# An antibody Fv at the helix-and-loop surface of a flavin reductase

The surface covered by the antibody Fv lay on a flavin reductase from Micromonosporaceae. It comprised one face of a helix, the glycine- and alanine-containing loop that followed, the edge of a further helix, and a loop near the amino terminus. All structures and binding effects described here were predicted by computation, and none was measured.

Target sequence: MEEHLPERPSWDCGKCGEAWPCAIAKVNLSIEYLGGRSALLLYLGIQHWEAFDDYTASGAIPADLHERFLGWVR

Starting Fv: VH: QVQLVQSGAEVKKPGSSVKVSCKASGYTSDYSGISWVRQAPGQGLEYLGYINEGIRLKNYNDKFKGRVTITADKSTSTAYMELSSLRSEDTAVYYCARNDIKDGKLLDQVWGQGTMVTVSS VL: DVVMTQSPLSLPVTLGQPASISCRSSQSSSSIFNPPVYYWFQQRPGQSPRRLIYKASNRDSGVPDRFSGSGSGTDFTLKISRVEAEDVGVYYCMQIFESTQTFGQGTKLEIK

Folding the sequences together gives this model.
Amino acid sequence: MEEHLPERPSWDCGKCGEAWPCAIAKVNLSIEYLGGRSALLLYLGIQHWEAFDDYTASGAIPADLHERFLGWVR
Amino acid sequence: QVQLVQSGAEVKKPGSSVKVSCKASGYTSDYSGISWVRQAPGQGLEYLGYINEGIRLKNYNDKFKGRVTITADKSTSTAYMELSSLRSEDTAVYYCARNDIKDGKLLDQVWGQGTMVTVSS
Amino acid sequence: DVVMTQSPLSLPVTLGQPASISCRSSQSSSSIFNPPVYYWFQQRPGQSPRRLIYKASNRDSGVPDRFSGSGSGTDFTLKISRVEAEDVGVYYCMQIFESTQTFGQGTKLEIK
Repeated sequence: MEEHLPERPSWDCGKCGEAWPCAIAKVNLSIEYLGGRSALLLYLGIQHWEAFDDYTASGAIPADLHERFLGWVR
Repeated sequence: QVQLVQSGAEVKKPGSSVKVSCKASGYTSDYSGISWVRQAPGQGLEYLGYINEGIRLKNYNDKFKGRVTITADKSTSTAYMELSSLRSEDTAVYYCARNDIKDGKLLDQVWGQGTMVTVSS
Repeated sequence: DVVMTQSPLSLPVTLGQPASISCRSSQSSSSIFNPPVYYWFQQRPGQSPRRLIYKASNRDSGVPDRFSGSGSGTDFTLKISRVEAEDVGVYYCMQIFESTQTFGQGTKLEIK
């Protein structure tokens, strides 16, 4: 069973290798959270801070991290 | 345990370039972050740049206006820092430092021994 | 351009007494989603730097518990509860904001 989930500490998609959330992960999350925008934002906010901590431990933090994790949600 | 071994001291003329290597031995990771920092004689630490190929991130200190190039060779576990258009004020000890994560946990930061680069006419 | 300001720049201390080093960041703004992260380093005479404190208050392994970091916002402090002879050296604070690292000018700790 292959899912578009993040690999840590890179936060690349474990299936397609793109930066997570990848295009397919965004579609899947949109379906899973249909009608629940606040719940989706909470989930992505938690993932954002997990990624922030992982990148900080590696010595640098990407500048676009908030936009990447949360900015695509309408 | 990880060790970082840097290339030997160099004496350079103004206008030339220097390339310092930083080889990791022991544990290796695709997600290692390598920072480059220099220290002029009697002065403090100054950031040059950072590379982490595992997260596709590079950053350079804008003070150097593109004179710094940082690369990594995964097959040899070696990072490189090249400084071009050398000036006398670039005389310093150049350090590399490595950050690693293993099994989701931060490992202790490791520093190389330093490489003295002397720029003199 | 961010400036990290340390105080004092020179710190003579009697063995067994406490020491305190302050660091202030000139970071003018930051998002609650992209905060700066703060670190402390020690450089003993003739040696490479060593990280002591990461993320403002967490000690690296092998760092004695007499070292502690604290602070919030733009003001941070490194404390040594009882200075020992091996603590002689220069101490640097450092900020990571996004991908950029910025060091303070250093504080030289000496035994008087």

Residues are numbered sequentially along each chain, not by an antibody convention. Binder residues are marked heavy or light, and unmarked residues belong to the target.

In the starting model, the heavy chain covered target P9, S10 and D12 and the end of the helix around A57 and S58. The light chain lay along the helix from H48 to T56 and hydrogen-bonded to the loop backbone at G59 and I61. Each step introduced one mutation into the incumbent, the best design up to that point, and was judged against it.

## The target helix from Y55 to A57

The series began with heavy I55N in CDR-H2, where isoleucine had rested against target S10 and Y55. The variant was a poorer predicted binder and was set aside. It could not be placed reliably on the target, so its contacts were unknown, but a polar amide probably could not reproduce the isoleucine's nonpolar fit.

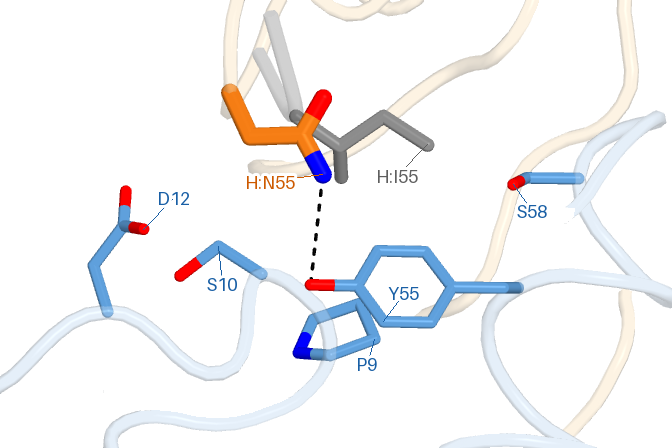
Heavy I55N near target S10 and Y55, with the old side chain in gray, the new one in orange and target residues in blue. Throughout, dashed lines are the polar contacts of just the one model drawn; a bond that most other predictions lack is treated as absent in the text.

Light Y39T, in CDR-L1, replaced a tyrosine that only grazed target T56. This gave a better predicted binder, which became the incumbent. The threonine made no persistent contact with the target, so direct contacts did not explain the gain. Removing a bulky ring may have let neighbouring binder residues settle more favorably.

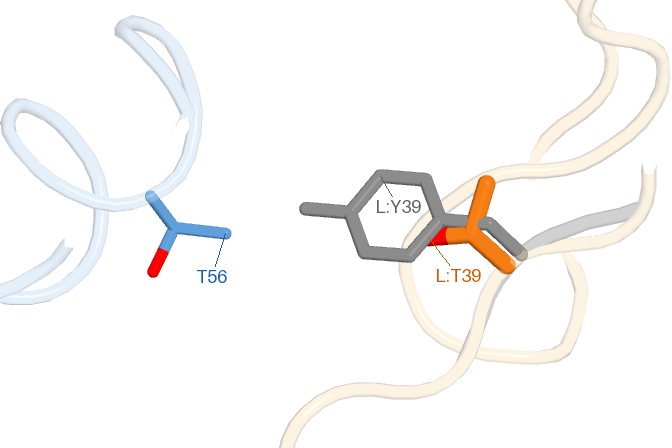
Light Y39T beside target T56.

In CDR-H3, heavy L106E put a charged side chain in place of a leucine lying against target A57. The result was a far better predicted binder, and the mutation was carried forward with light Y39T. Glutamate still met A57, while heavy N99 gained contact with target G59 and light K55 lost its salt bridge to target D53. Glutamate's methylene groups may have preserved the packing while its carboxylate reached solvent, although the contacts did not account for so large a gain.

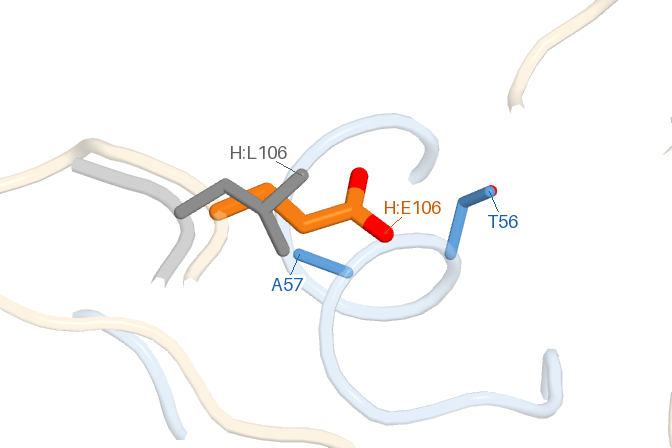
Heavy L106E with target T56 and A57.

## CDR-H1 and CDR-H2 over the target loops

Heavy Y31D exchanged the CDR-H1 tyrosine that covered target P9 and S10 for aspartate. It produced a poorer predicted binder. The aspartate reached P9 but not S10. Aromatic rings pack well against proline, and a short carboxylate probably offered too little surface in return.

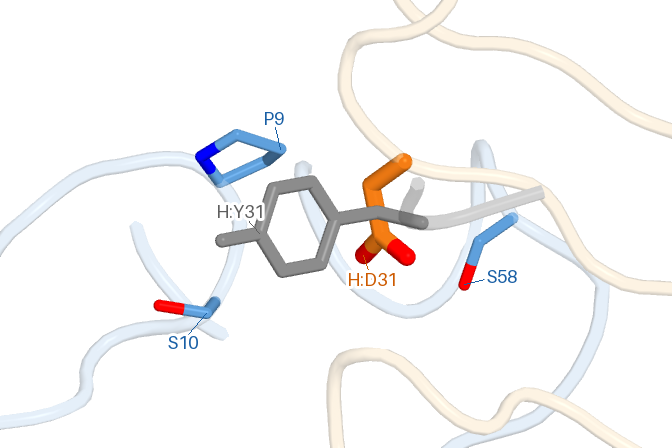
Heavy Y31D with target P9, S10 and S58.

The next step, heavy L57R, altered a CDR-H2 leucine seated on target A60 and P62. This variant was a far poorer predicted binder. Arginine kept P62, lost A60 and came close to target R68. Heavy N52 lost a hydrogen bond that it made to S58 in the incumbent, and light E98 lost its backbone bond to I61, although light S99 gained a bond there. Repulsion between the arginines and reduced nonpolar packing were the likely causes.

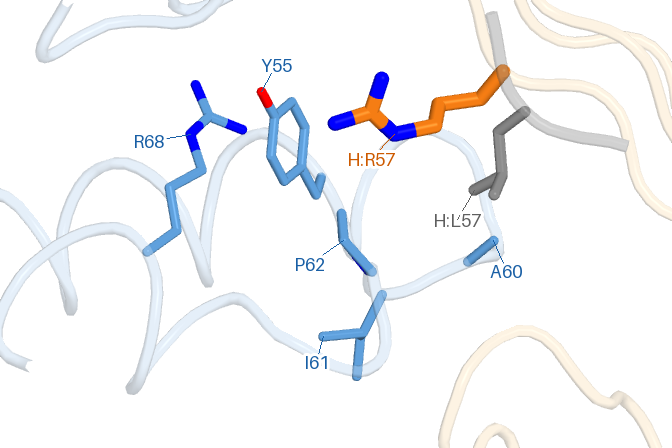
Heavy L57R with target A60, P62 and R68.

Heavy G54Y added a ring to CDR-H2 at a glycine that had only fleeting contact with target S10 and D12. The incumbent remained the better predicted binder. Tyrosine engaged those residues no more closely, and amid several shifts elsewhere, heavy N52 lost its bond to S58 and heavy N99 its contact with G59. The loop may have relied on glycine's backbone freedom.

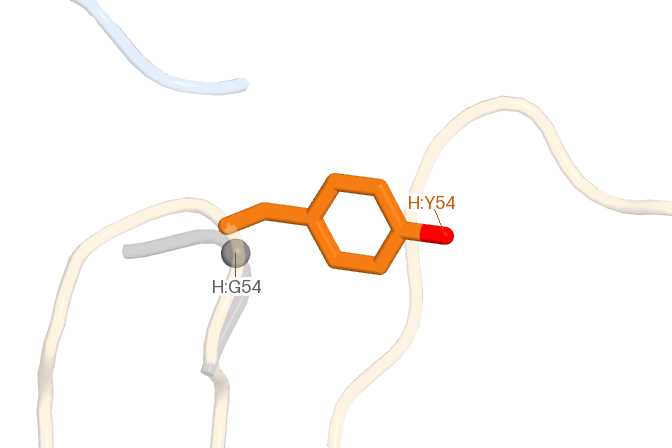
Heavy G54Y, with no target residue near enough to be drawn.

Heavy I55L moved the branch point of the side chain lying on target S10 and Y55. A poorer predicted binder resulted. Leucine retained both partners and heavy L57 gained contact with target Y55, but the bond from heavy N52 to S58 disappeared. Since the two isomers are similarly hydrophobic, the position appeared sensitive to shape.

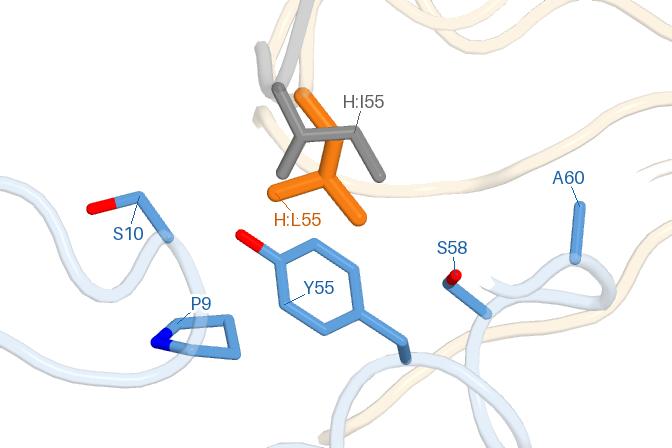
Heavy I55L with target S10, Y55 and S58.

With heavy Y31S, a small neutral residue replaced the tyrosine over target P9 and S10. The variant was a poorer predicted binder. Serine touched only P9, and at target G59 light L96's predecessor, light I96, gained contact as heavy N99 lost it. The shared result for serine and aspartate suggested that loss of the ring, more than charge, was responsible.

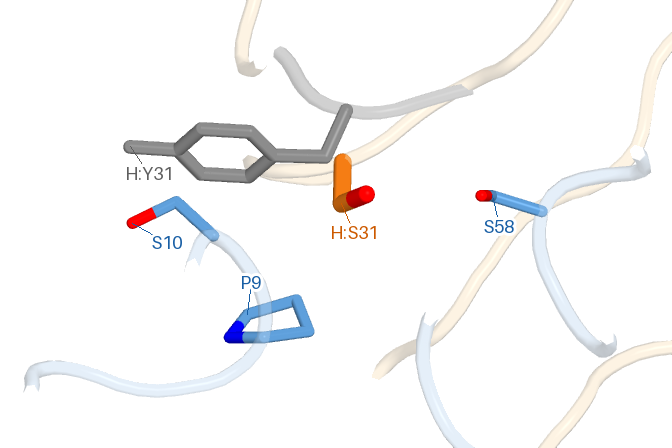
Heavy Y31S with target P9, S10 and S58.

## The helical face from target W49 to S58

Heavy E106D removed one methylene from the glutamate resting on target A57. It yielded a far poorer predicted binder. Aspartate still touched A57 and the salt bridge from light K55 to D53 returned, but heavy N52 lost its bond to S58 and heavy N99 withdrew from G59. Negative charge alone therefore seemed insufficient, and glutamate's reach probably mattered.

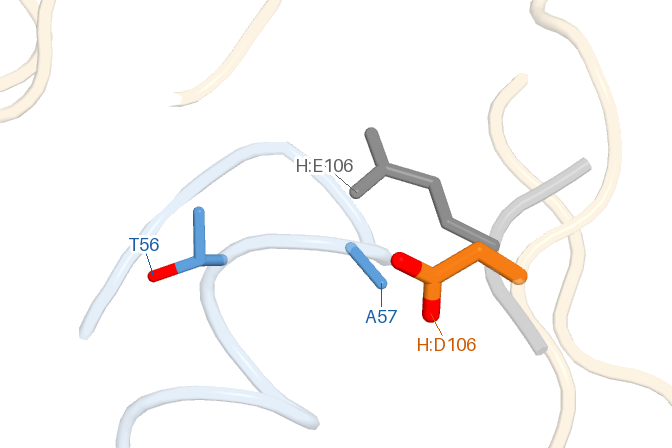
Heavy E106D with target T56 and A57.

In CDR-L1, light P35W substituted tryptophan for a proline nestled against target W49 and F52. This design was a poorer predicted binder. Tryptophan kept both aromatic partners, light F33 reached target L70, and light K55 paired with D53, so the contacts offered no explanation. Proline's constraint on the loop may have been worth more than the added surface.

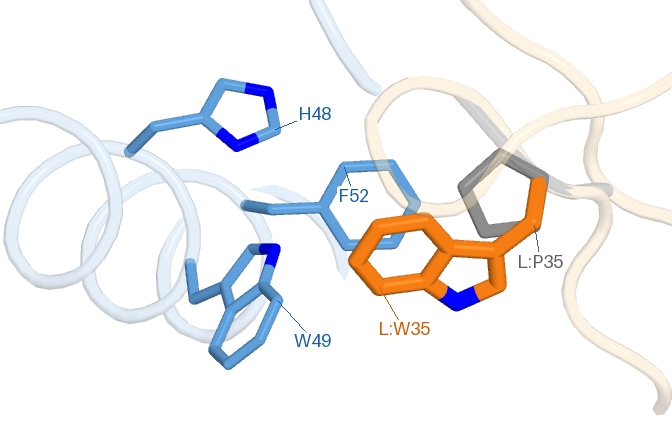
Light P35W with target H48, W49 and F52.

Heavy I55V trimmed the isoleucine on target S10 and Y55 while preserving its beta branch. Valine made for a poorer predicted binder, although the contacts were unchanged. Together with the asparagine and leucine variants, this suggested a preference for both the volume and the shape of isoleucine.

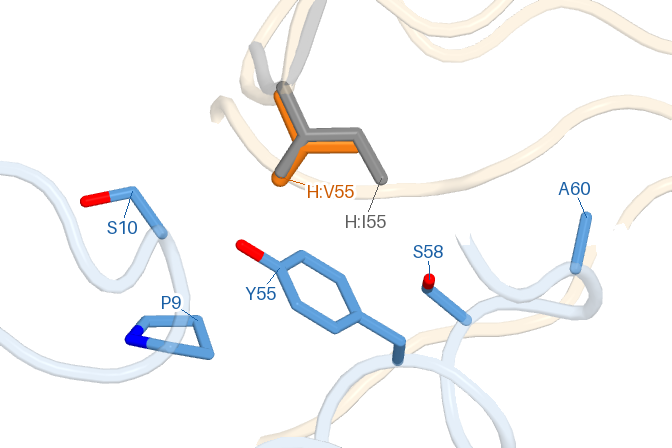
Heavy I55V with target S10, Y55 and A60.

Light I32F introduced an aromatic ring where a CDR-L1 isoleucine brushed target W49. It was neither a better nor a poorer predicted binder to any clear degree, and the incumbent stayed. Phenylalanine did pack against W49, but that contact apparently added little overall.

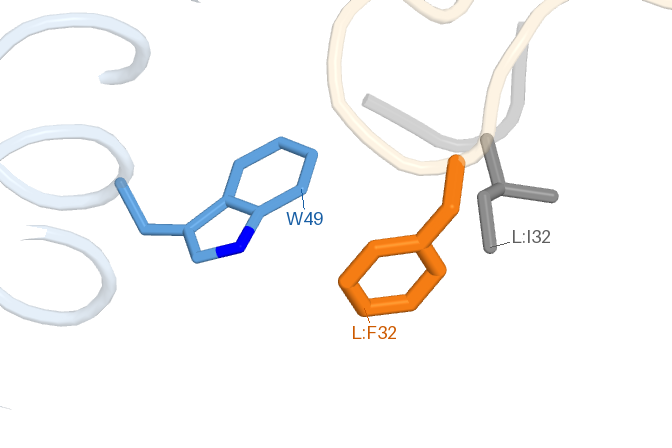
Light I32F beside target W49.

Heavy G33F placed a phenyl ring at a CDR-H1 glycine in marginal contact with target S58. The outcome was a far poorer predicted binder, for which no dependable bound arrangement emerged. There was plausibly no room for a large side chain so near the helix end, though no contacts were available to confirm this.

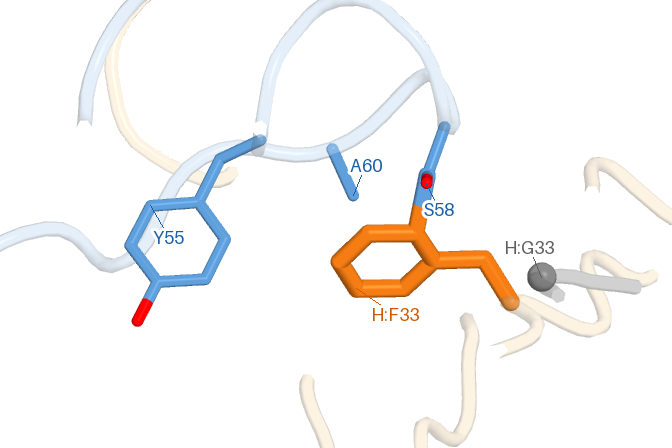
Heavy G33F with target Y55, S58 and A60.

## The CDR3 loops and CDR-L1

Light I96L changed a CDR-L3 isoleucine that, in the incumbent, only skimmed target G59, A60 and I61. The variant was a better predicted binder and became the new incumbent. Leucine settled against G59 and A60, while heavy Y50 and heavy N52 lost hydrogen bonds to S58 and light Q101 lost its bond to the G59 backbone. Small target residues leave their backbone accessible, and closer packing there probably outweighed the lost polar contacts.

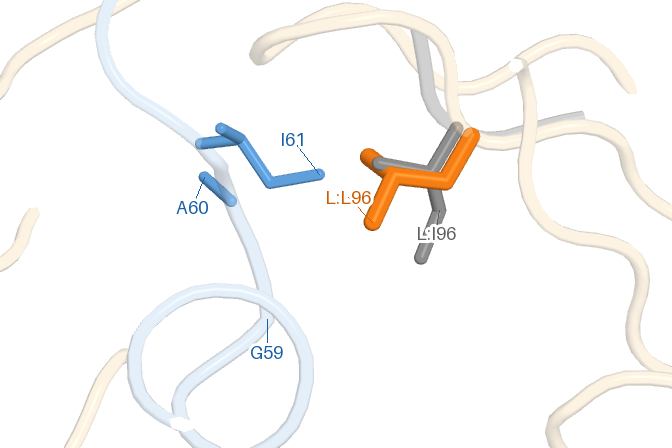
Light I96L with target G59, A60 and I61.

Heavy N99V put a branched nonpolar residue in place of the CDR-H3 asparagine lying on target S58 and G59. It proved a far poorer predicted binder. Valine held only S58, and heavy I101 lost contact with target D54. Branching near the backbone, or loss of the amide, may have altered how CDR-H3 sat on the helix end.

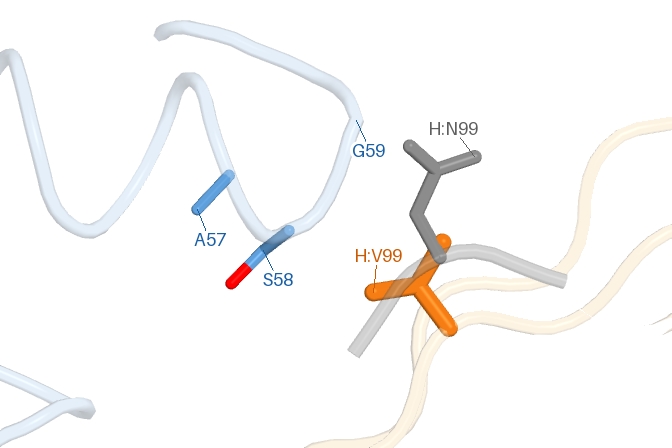
Heavy N99V with target A57, S58 and G59.

Light F33T replaced a CDR-L1 phenylalanine that leaned on target H66 and hydrogen-bonded through its own backbone to H48. The two designs were comparable predicted binders, and phenylalanine was retained. Threonine preserved both interactions, which suggested that the ring was dispensable, as a backbone bond needs no particular side chain.

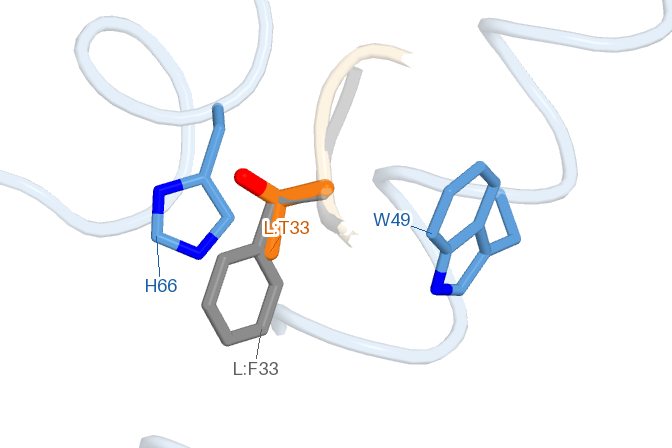
Light F33T with target W49 and H66.

Heavy D100E lengthened a CDR-H3 aspartate that scarcely reached target A57. The longer residue gave a poorer predicted binder. It had no stable target contact, and although heavy G33, heavy Y50 and heavy N99 gained hydrogen bonds around A57 and S58, packing was lost between heavy N99 and G59 and between heavy I101 and D54. Aspartate may have supported the loop shape that allowed this packing.

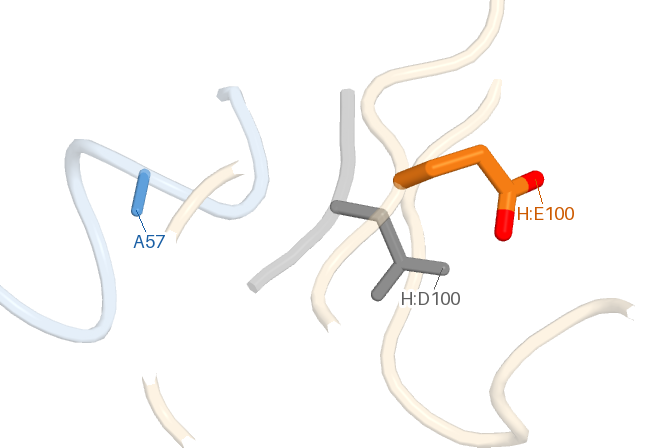
Heavy D100E beside target A57.

Heavy E106D was then tested in the presence of light I96L, again shortening the glutamate on target A57. In this background it was a poorer predicted binder. Aspartate no longer kept a steady hold on the target, consistent with a need for the longer side chain.

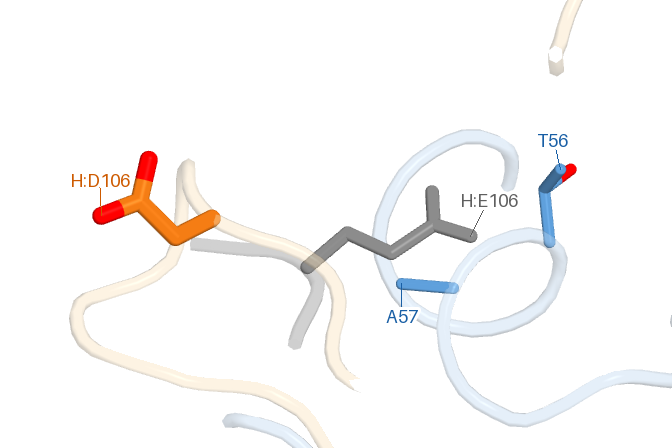
Heavy E106D shown with target T56 and A57.

## The interface as a whole

The best design combined heavy L106E with light Y39T/I96L. It was a far better predicted binder than the starting Fv, and its interface was modelled with confidence.

Final Fv: VH: QVQLVQSGAEVKKPGSSVKVSCKASGYTSDYSGISWVRQAPGQGLEYLGYINEGIRLKNYNDKFKGRVTITADKSTSTAYMELSSLRSEDTAVYYCARNDIKDGKELDQVWGQGTMVTVSS VL: DVVMTQSPLSLPVTLGQPASISCRSSQSSSSIFNPPVYTWFQQRPGQSPRRLIYKASNRDSGVPDRFSGSGSGTDFTLKISRVEAEDVGVYYCMQLFESTQTFGQGTKLEIK

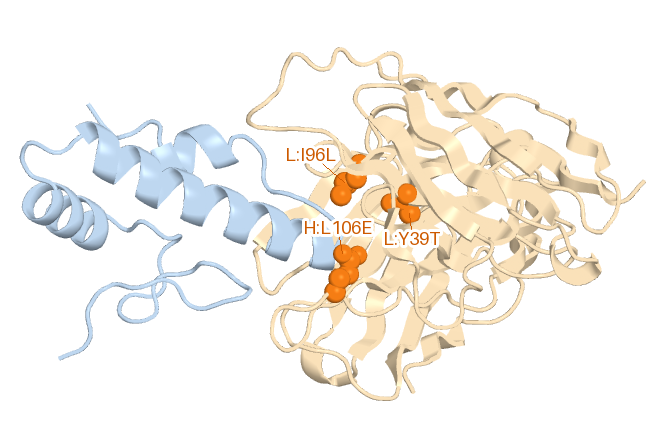
The whole final complex, with the target in pale blue, the binder in pale orange, and the side chains of heavy L106E and light Y39T/I96L as orange spheres.

The predictions favored a close fit around the small target residues from A57 to A60. This involved glutamate at heavy 106, asparagine at heavy 99 and leucine at light 96, alongside heavy Y50 and heavy I101. Around that centre they favored tyrosine at heavy 31 over P9 and S10, isoleucine at heavy 55 against S10 and Y55, and nonpolar leucine at heavy 57 on A60 and P62. Proline was preferred to tryptophan at light 35, and threonine to tyrosine at light 39. The final model also retained the salt bridge from heavy R56 to D12 and the backbone pairing of light E98 and light S99 with I61, though none of these residues was varied.

The predictions disfavored large rings at the glycines of heavy 33 and heavy 54, arginine near target R68, and a change of acid length at heavy 100 or heavy 106. Aromatic side chains at light 32 and light 33 made little difference. Added hydrogen bonds or a restored salt bridge did not ensure stronger predicted binding, which seemed to depend more on side chains of suitable length and shape.